# Fitting an antibody to Cmr5

A glutamate sits at the heart of this site on Cmr5, a CRISPR type III-B/RAMP module-associated protein from Pseudomonadota. Both chains of the starting antibody Fv reach toward it. Every structure and binding outcome here comes from computation, and none has been measured.

Target sequence: MATLEQQRAQDAWNKCAHYTKEHVNLAKGLPALIMNSGLMQVLAFCHEKGGANEKVAEDLRTWLSQRFNSVLKDPGFESMMESLMKTQSADYQAITAEAFAWLRWMRQMAAARVN

Starting design: VH: QVQLQESGAELVRPGASVKLSCKASGYTFTFFAMNWVKQRPGQGLEWIGNILIILDKTNYNQKFKDKATLTVDKSSNTAYIQLSSPTSEDSAVYYCTRLDYDRRYWGQGTTLTVSA VL: DIQLTQSPALMSASPGEKVTMTCSASSSVYYTYWYQQKPRSSPKPWIYLTSKLASGVPARFSGSGSGTSYSLTISSMEAEDAATYYCQQHDGDTRTFGGGTKLELK

Backbone model:
Amino acid sequence: MATLEQQRAQDAWNKCAHYTKEHVNLAKGLPALIMNSGLMQVLAFCHEKGGANEKVAEDLRTWLSQRFNSVLKDPGFESMMESLMKTQSADYQAITAEAFAWLRWMRQMAAARVN
Amino acid sequence: QVQLQESGAELVRPGASVKLSCKASGYTFTFFAMNWVKQRPGQGLEWIGNILIILDKTNYNQKFKDKATLTVDKSSNTAYIQLSSPTSEDSAVYYCTRLDYDRRYWGQGTTLTVSA
Amino acid sequence: DIQLTQSPALMSASPGEKVTMTCSASSSVYYTYWYQQKPRSSPKPWIYLTSKLASGVPARFSGSGSGTSYSLTISSMEAEDAATYYCQQHDGDTRTFGGGTKLELK
């Protein structure tokens, strides 16, 4: 049985296989943006920017949807935003904490894999 | 269904400020940027700019930075473009459009004519 | 801002001919988007994310490219394909369009 930390690390490793240095740099910056502006604003920012920003954001949304499948059923941008808007404060805080935990592993795994 | 309903055709004199509107329905207005595009008769498409509503951030094509002002009214789900000091060069069809990463929606266009 | 240059500005094709038009970017972009526009109509989404066909677009259309060089191809021209085609980029803070390629039925 893999621990949650092991599952986060494995997901990050698998998803960063196609990352470039641009993806890695963007992923490294997301925690500070989330801390300053909140998860929903950062997801909207990445979606509007497109390109590497949206790829990293899509991977994060996919993980969050898997991890919180009862609340976040669809990882698509619009569906995720609608779900987050309706989420109770405790769930929103737990989802945000999970985003930070996953991004911590993405930083490590992408650095090891992308060089 | 997503709909972008633009205001009706406008005829204005040079120098008279004009404000065109675009009412959005069928989606959560604040989640998506609203874009404006200009097309003069027989010409191509020019991106004027957008407003990222949830971020309260506006981006302009440099060509239009001193010509156009983009605003929204969140309570009515309506986006606006205001054109300062219109000239004959501003006579065109103006589109509001949602240019999402993987989805595109266009209004029907508003024809603006600036008469001498 | 990223500039998009479409070539040719004008072209003709007979029914059944293969049609290829190009879109060149002044710097690398991640994806391109294509629109079809007929007279008196709004642009219609045609190709998104470089190679994916929008809903209702015939399978004879395809898109390809990477970096600074992109193309739209019609494997076999049909009369209804006569239109102006625009490419567009969606990277960074701007959304620029190419100047268009007008495709006429010969």
């Amino acid at each position: 049985m893999a621990t949650l930390e092991q599952q986060r690390a494995q997901d990050a490793w698998n998803k960063c296989a196609h990352y470039t240095k641009e993806h890695v740099n963007l992923a490294k910056g997301l925690p500070a943006l989330i801390m300053n502006s909140g998860l929903m604003q950062v997801l909207a920012f990445c979606h509007e920017k497109g390109g590497a920003n949206e790829k990293v954001a899509e991977d994060l949304r996919t993980w969050l949807s898997q991890r919180f499948n009862s609340v976040l059923k669809d990882p698509g941008f619009e569906s995720m935003m609608e779900s987050l808007m309706k989420t109770q404060s405790a769930d929103y805080q737990a989802i945000t904490a999970e985003a930070f935990a996953w991004l911590r592993w993405m930083r490590q795994m992408a650095a090891a894999r992308v060089n | 269904q997503v709909q972008l309903q633009e205001s009706g055709a406008e005829l204005v004199r040079p120098g008279a400020s004009v404000k065109l509107s675009c009412k959005a329905s069928g989606y959560t207005f604040t989640f998506f940027a609203m874009n404006w595009v200009k097309q003069r008769p027989g010409q191509g498409l020019e991106w004027i700019g957008n407003i990222l509503i949830i971020l309260d951030k506006t981006n302009y094509n440099q060509k239009f930075k001193d010509k156009a002002t983009l605003t929204v009214d969140k309570s009515s789900n309506t986006a606006y473009i205001q054109l300062s000091s219109p000239t004959s060069e501003d006579s065109a069809v103006y589109y509001c459009t949602r240019l999402d990463y993987d989805r595109r929606y266009w209004g029907q266009g508003t024809t603006l004519t600036v008469s001498a | 801002d990223i500039q998009l240059t479409q070539s040719p500005a004008l072209m003709s094709a007979s029914p059944g001919e293969k049609v290829t038009m190009t879109c060149s970017a002044s710097s690398s972009v991640y994806y391109t988007y294509w629109y079809q526009q007929k007279p008196r109509s709004s642009p219609k989404p045609w190709i998104y994310l470089t190679s994916k066909l929008a809903s209702g677009v015939p399978a004879r259309f395809s898109g390809s490219g990477s970096g600074t060089s992109y193309s739209l191809t019609i494997s076999s021209m049909e009369a209804e394909d006569a239109a102006t085609y625009y490419c567009q980029q969606h990277d960074g803070d701007t959304r620029t369009f190419g100047g268009g390629t007008k495709l006429e039925l010969k």

Numbering runs sequentially along each chain. Antibody residues carry a VH or VL label, and the rest belong to the target. The glutamate, E48, meets VH A33, VH N50, VH L52, VL H90 and VL R95. Nearby lie hydrophobic helix faces and a short loop, G50 and G51. Each trial is compared with the working design, the best so far.

Trial 1. How do VH F31L and VH R98Y alter the interaction? Prediction: it is greatly diminished. VH F31 rests against M40, M81, E82 and M85, while VH R98 only grazes E78. The variant cannot be placed reliably on the target. Leucine may cover the methionines less well than a ring does, but either mutation could be responsible.

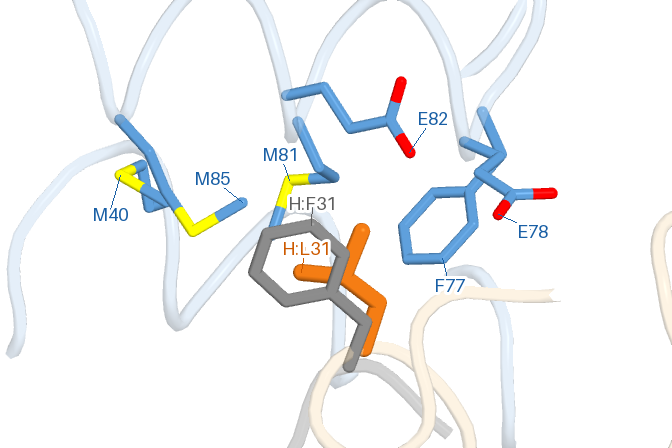
VH F31L near M40, M81, E82 and M85, with the old side chain gray, the new one orange and target residues blue. Here and below, any dashes link polar atoms that lie close in one sampled model; the discussion ignores those that don't recur across predictions.

Trial 2. Does VH I54L with VH Y101G improve binding? Prediction: no, it is a large regression. VH I54 brushes Q41, A44 and M81, and VH Y101 lies against H47, G50 and E54. No dependable complex emerges. Glycine removes the whole ring and probably loosens CDR-H3, making it the likelier cause.

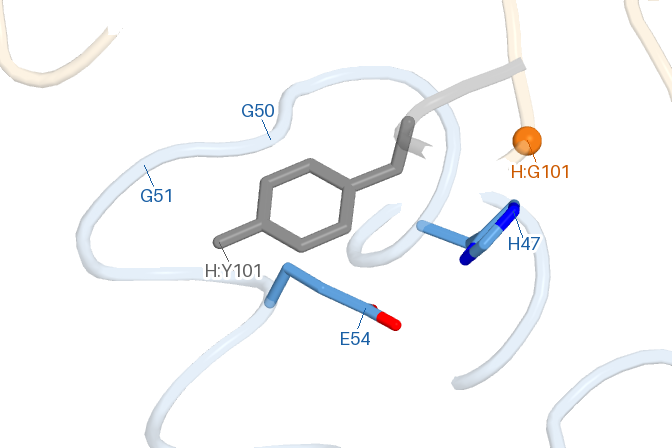
VH Y101G, overlaid on the earlier pose, near H47, G50, G51 and E54.

Trial 3. What's the verdict on VL D91W with VL G92R? Prediction: unfavorable, with much weaker binding. Both original residues skim K49, and the new contacts are uncertain. Removing an acid and adding bulk and positive charge may suit that lysine poorly.

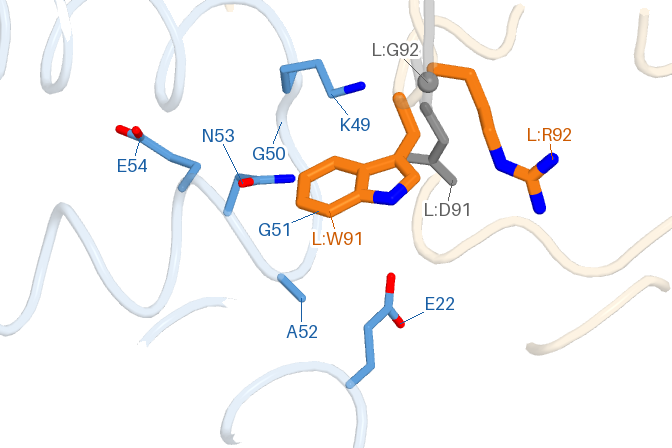
VL D91W and VL G92R, overlaid on the earlier pose, near E22, K49 and G50.

Trial 4. What happens when VH F32Y and VL Y30D go in? Prediction: binding decreases sharply. VH F32 sits against F77 and E78, while VL Y30 hydrogen-bonds to H23 and covers G51. With no trustworthy structure for the variant, an awkwardly buried hydroxyl and a lost ring are both plausible explanations.

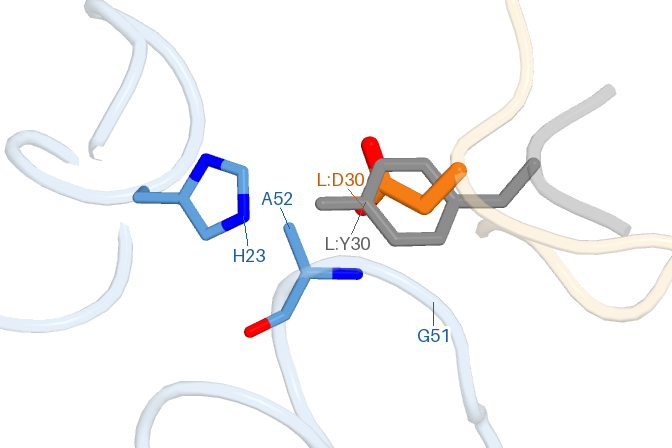
VL Y30D beside H23, G51 and A52.

Trial 5. Do VH I54V and VH L55Y improve or spoil binding? Prediction: they spoil it badly. VH I54 makes only glancing contact, but VH L55 nestles against Q41 and F45. The variant's position is unresolved. Tyrosine may be too large for the leucine's space, though the shorter valine could also matter.

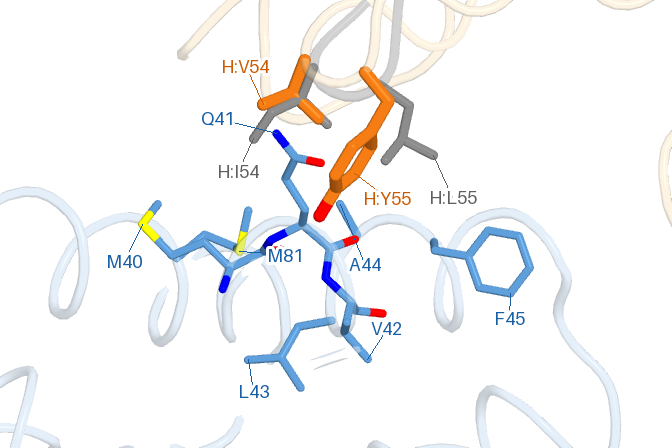
VH I54V and VH L55Y, overlaid on the earlier pose, near Q41, A44, F45 and M81.

Trial 6. Is the variant with VH D100S and VH R103S a stronger or weaker binder? Prediction: stronger. VH position 100 grazes H47 both before and after, and VH position 103 has no lasting target contact in either form. The contacts do not explain the gain, although small, neutral side chains might help CDR-H3 settle. Both serines join the working design, its first changes.

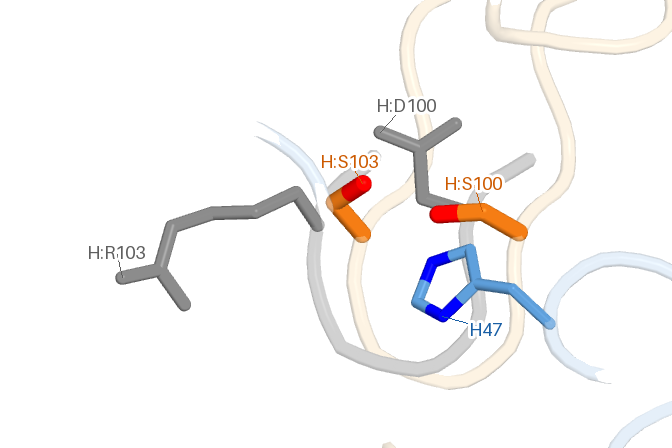
VH D100S and VH R103S with target H47.

Trial 7. How do VH D102Y and VL S51N change the interaction? Prediction: it is much diminished. Where VH D102 only brushes H47, the tyrosine presses against H47 and E54 and hydrogen-bonds to E54. VH Y101 also gains a hydrogen bond to the G51 backbone, while VL position 51 makes no steady contact either way. These added contacts leave the loss unexplained.

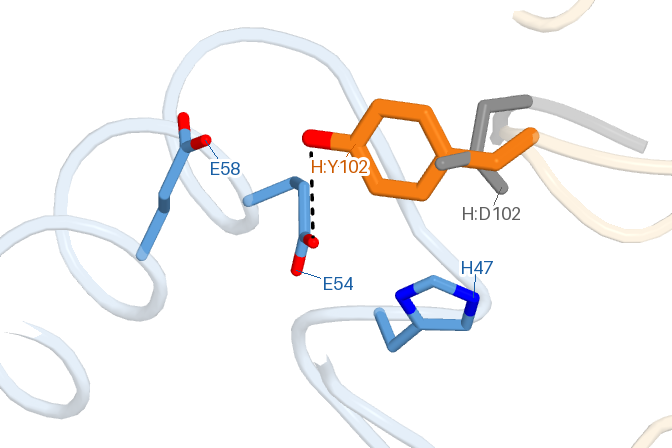
VH D102Y beside H47, E54 and E58.

Trial 8. Is VH D102Y with VL T32M an improvement? Prediction: no, a regression. The tyrosine again engages H47 and E54, and VH Y101 again bonds to G51. Neither residue at VL position 32 holds a target contact. Methionine might disturb the antibody's own packing, but the interface shows no clear cause.

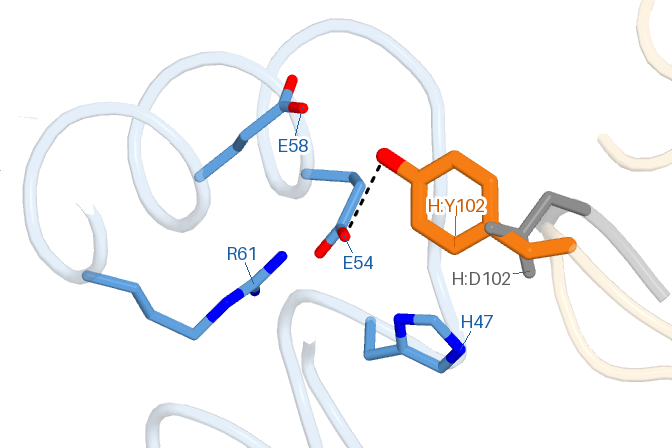
VH D102Y with H47, E54, E58 and R61.

Trial 9. What's the verdict on VH D102E with VL G92F? Prediction: strongly unfavorable. The longer acid still only skims H47, and phenylalanine gives up the glycine's faint touch on K49. Such small changes explain little. Perhaps CDR-L3 needs glycine's backbone freedom, which would also fit trial 3.

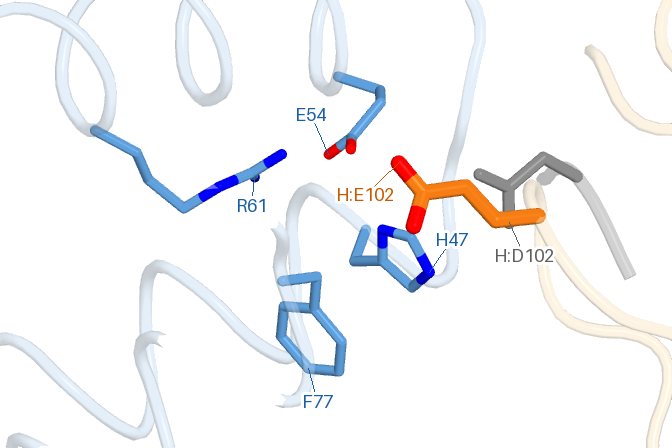
VH D102E near H47, E54, R61 and F77.

Trial 10. What happens to binding with VH F31L and VL D93I? Prediction: it falls steeply. The ring on the methionine patch goes, as does the acid that forms a salt bridge with K49. Isoleucine cannot replace that charge pairing, and no reliable arrangement is found. Either loss could matter.

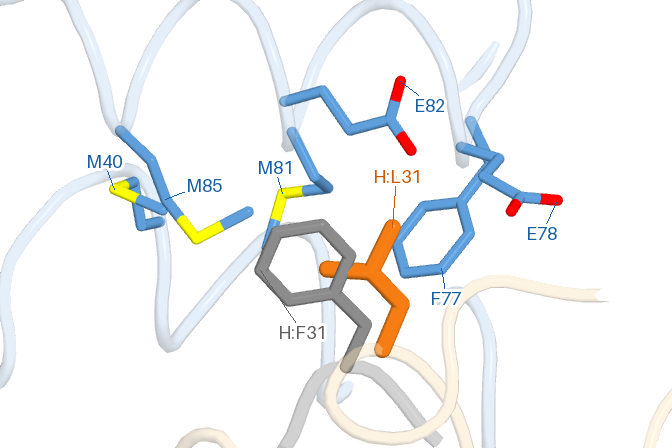
VH F31L among M40, F77, M81, E82 and M85.

Trial 11. Do VH Y27G and VH L52T help or harm binding? Prediction: they harm it greatly. Glycine loses the light touch of VH Y27 on E78, and threonine scarcely reaches E48, where leucine fits closely. The antibody shifts, gaining salt bridges from VH R98 to E78 and VL K52 to E58. However, VH F31 slips off E82 and M85, and VH K57 nears the like-charged K49, costs that may outweigh those gains.

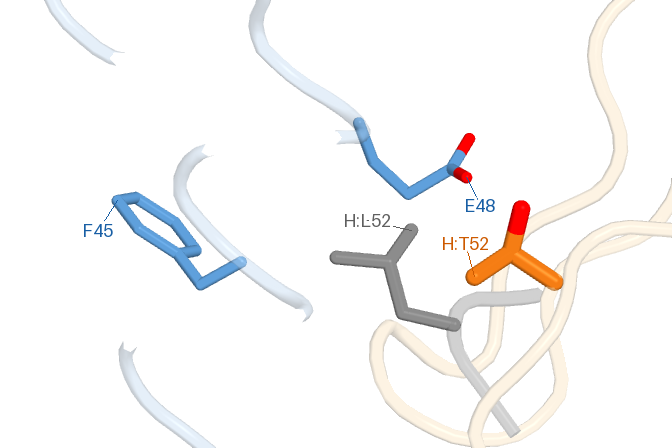
VH L52T beside F45 and E48.

Trial 12. Does VH I53P with VH D102Y bind more strongly or weakly than the working design? Prediction: far more strongly. The tyrosine replaces a glancing contact with packing against H47 and E54 and a hydrogen bond to E54, and VH Y101 bonds to the G51 backbone. VH position 53 has no steady target contact before or after, yet VH K57 now leans on F45 and VH L52 stops packing against E48.

Proline may reshape CDR-H2. Since the same tyrosine contacts accompany losses in trials 7 and 8, and proline is never tried alone, credit belongs to the pair. Both mutations enter the working design.

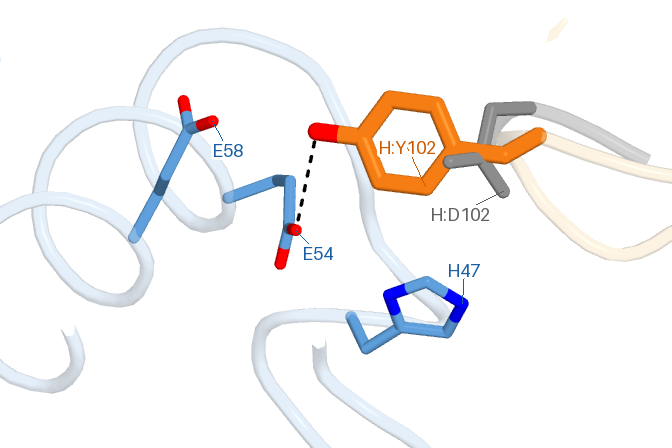
VH D102Y alongside H47, E54 and E58.

Trial 13. How do VH F31H and VH K57H affect the interaction? Prediction: it is severely diminished. VH F31 now spans M40, F77, M81, E82 and M85, and VH K57 lies against F45. The variant has no convincing placement. Histidine may be too polar for the methionine patch, or a poor substitute for lysine's long, flexible stem.

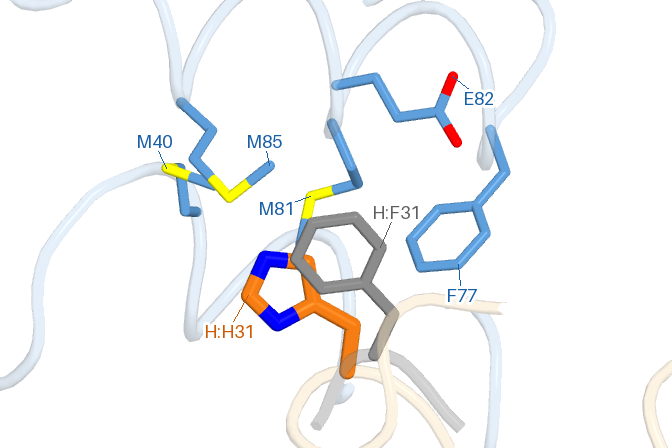
VH F31H, overlaid on the earlier pose, near M40, F77, M81, E82 and M85.

Trial 14. Does VH Y27V with VL Y30T bring an improvement? Prediction: no, a major step back. VH Y27 merely grazes E78, but VL Y30 now hydrogen-bonds to E22 and covers G51 and A52. The new contacts cannot be assigned with confidence. Threonine keeps a hydroxyl yet probably lacks tyrosine's reach, and the VH mutation may contribute too.

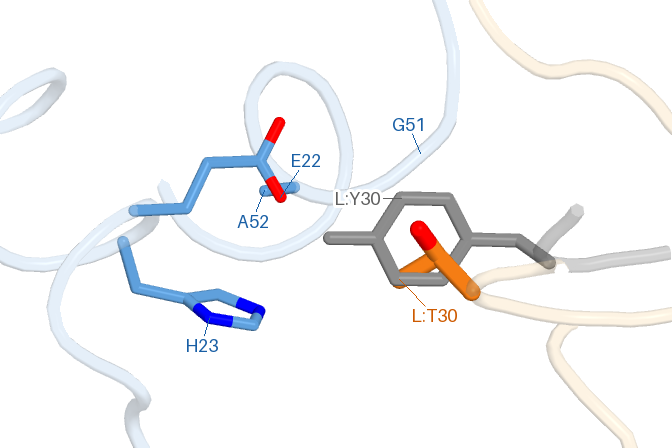
VL Y30T near E22, H23, G51 and A52.

Trial 15. What's the verdict on VH Y101F with VL Y30G? Prediction: unfavorable, with far weaker binding. Phenylalanine rests on G50 and G51 but loses the hydrogen bond to the G51 backbone and the packing against E54. VL G30 makes no steady contact, and VH Y102 loses its hydrogen bond to E54. Together, the mutations appear to loosen the grip around the glycine loop.

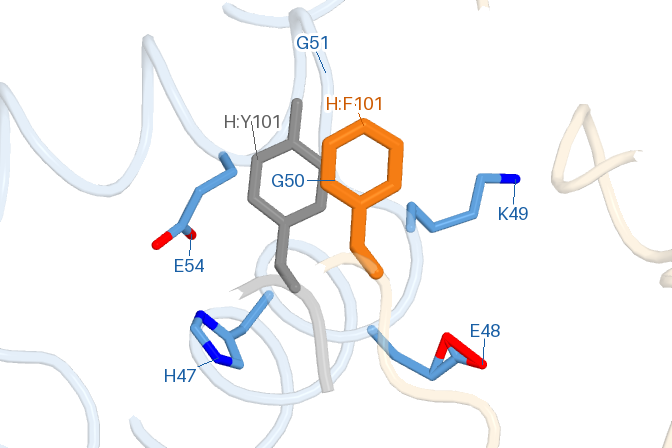
VH Y101F near H47, G50, G51 and E54.

The best design overall comes from trial 12. It carries VH I53P, VH D100S, VH D102Y and VH R103S, leaves VL unchanged, and is predicted to bind far better than the start, with a confidently modelled interface.

Final design: VH: QVQLQESGAELVRPGASVKLSCKASGYTFTFFAMNWVKQRPGQGLEWIGNILPILDKTNYNQKFKDKATLTVDKSSNTAYIQLSSPTSEDSAVYYCTRLSYYSRYWGQGTTLTVSA VL: DIQLTQSPALMSASPGEKVTMTCSASSSVYYTYWYQQKPRSSPKPWIYLTSKLASGVPARFSGSGSGTSYSLTISSMEAEDAATYYCQQHDGDTRTFGGGTKLELK

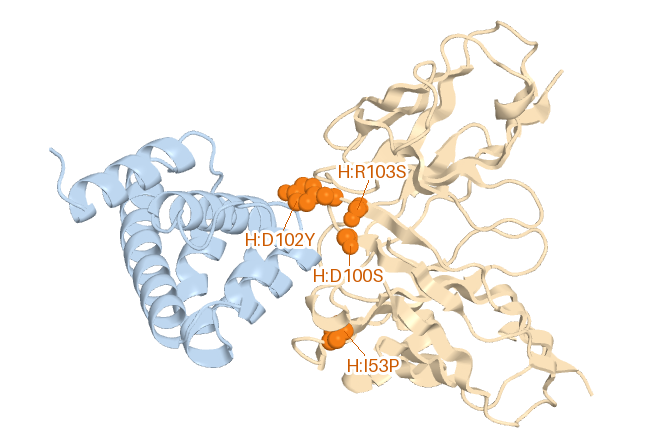
The final complex, with the target pale blue, the antibody pale orange and side chains that differ from the start as orange spheres.

So what does Cmr5 want from a binder? The predictions favor nonpolar rings on its hydrophobic patch, with VH F31 over the methionines and VH F32 against F77. Aliphatic VH I54 and VH L55, along with VH K57, cover Q41 and F45. The charged center takes polar partners: VH N50 and VL H90 hydrogen-bond to E48, VL R95 pairs with its charge, and VL D93 pairs with K49. Around the glycine loop and E54, tyrosines at VL 30, VH 101 and VH 102 supply both flat surfaces and hydrogen bonds.

The predictions also favor serines at VH 100 and VH 103 together, and reward VH Y102 only alongside VH P53 among the pairings tried. They argue against shrinking the interface rings, adding bulk at VH 55 or VL 92, and removing acids near K49. Because every mutation comes with a partner, these preferences for individual positions remain inferences.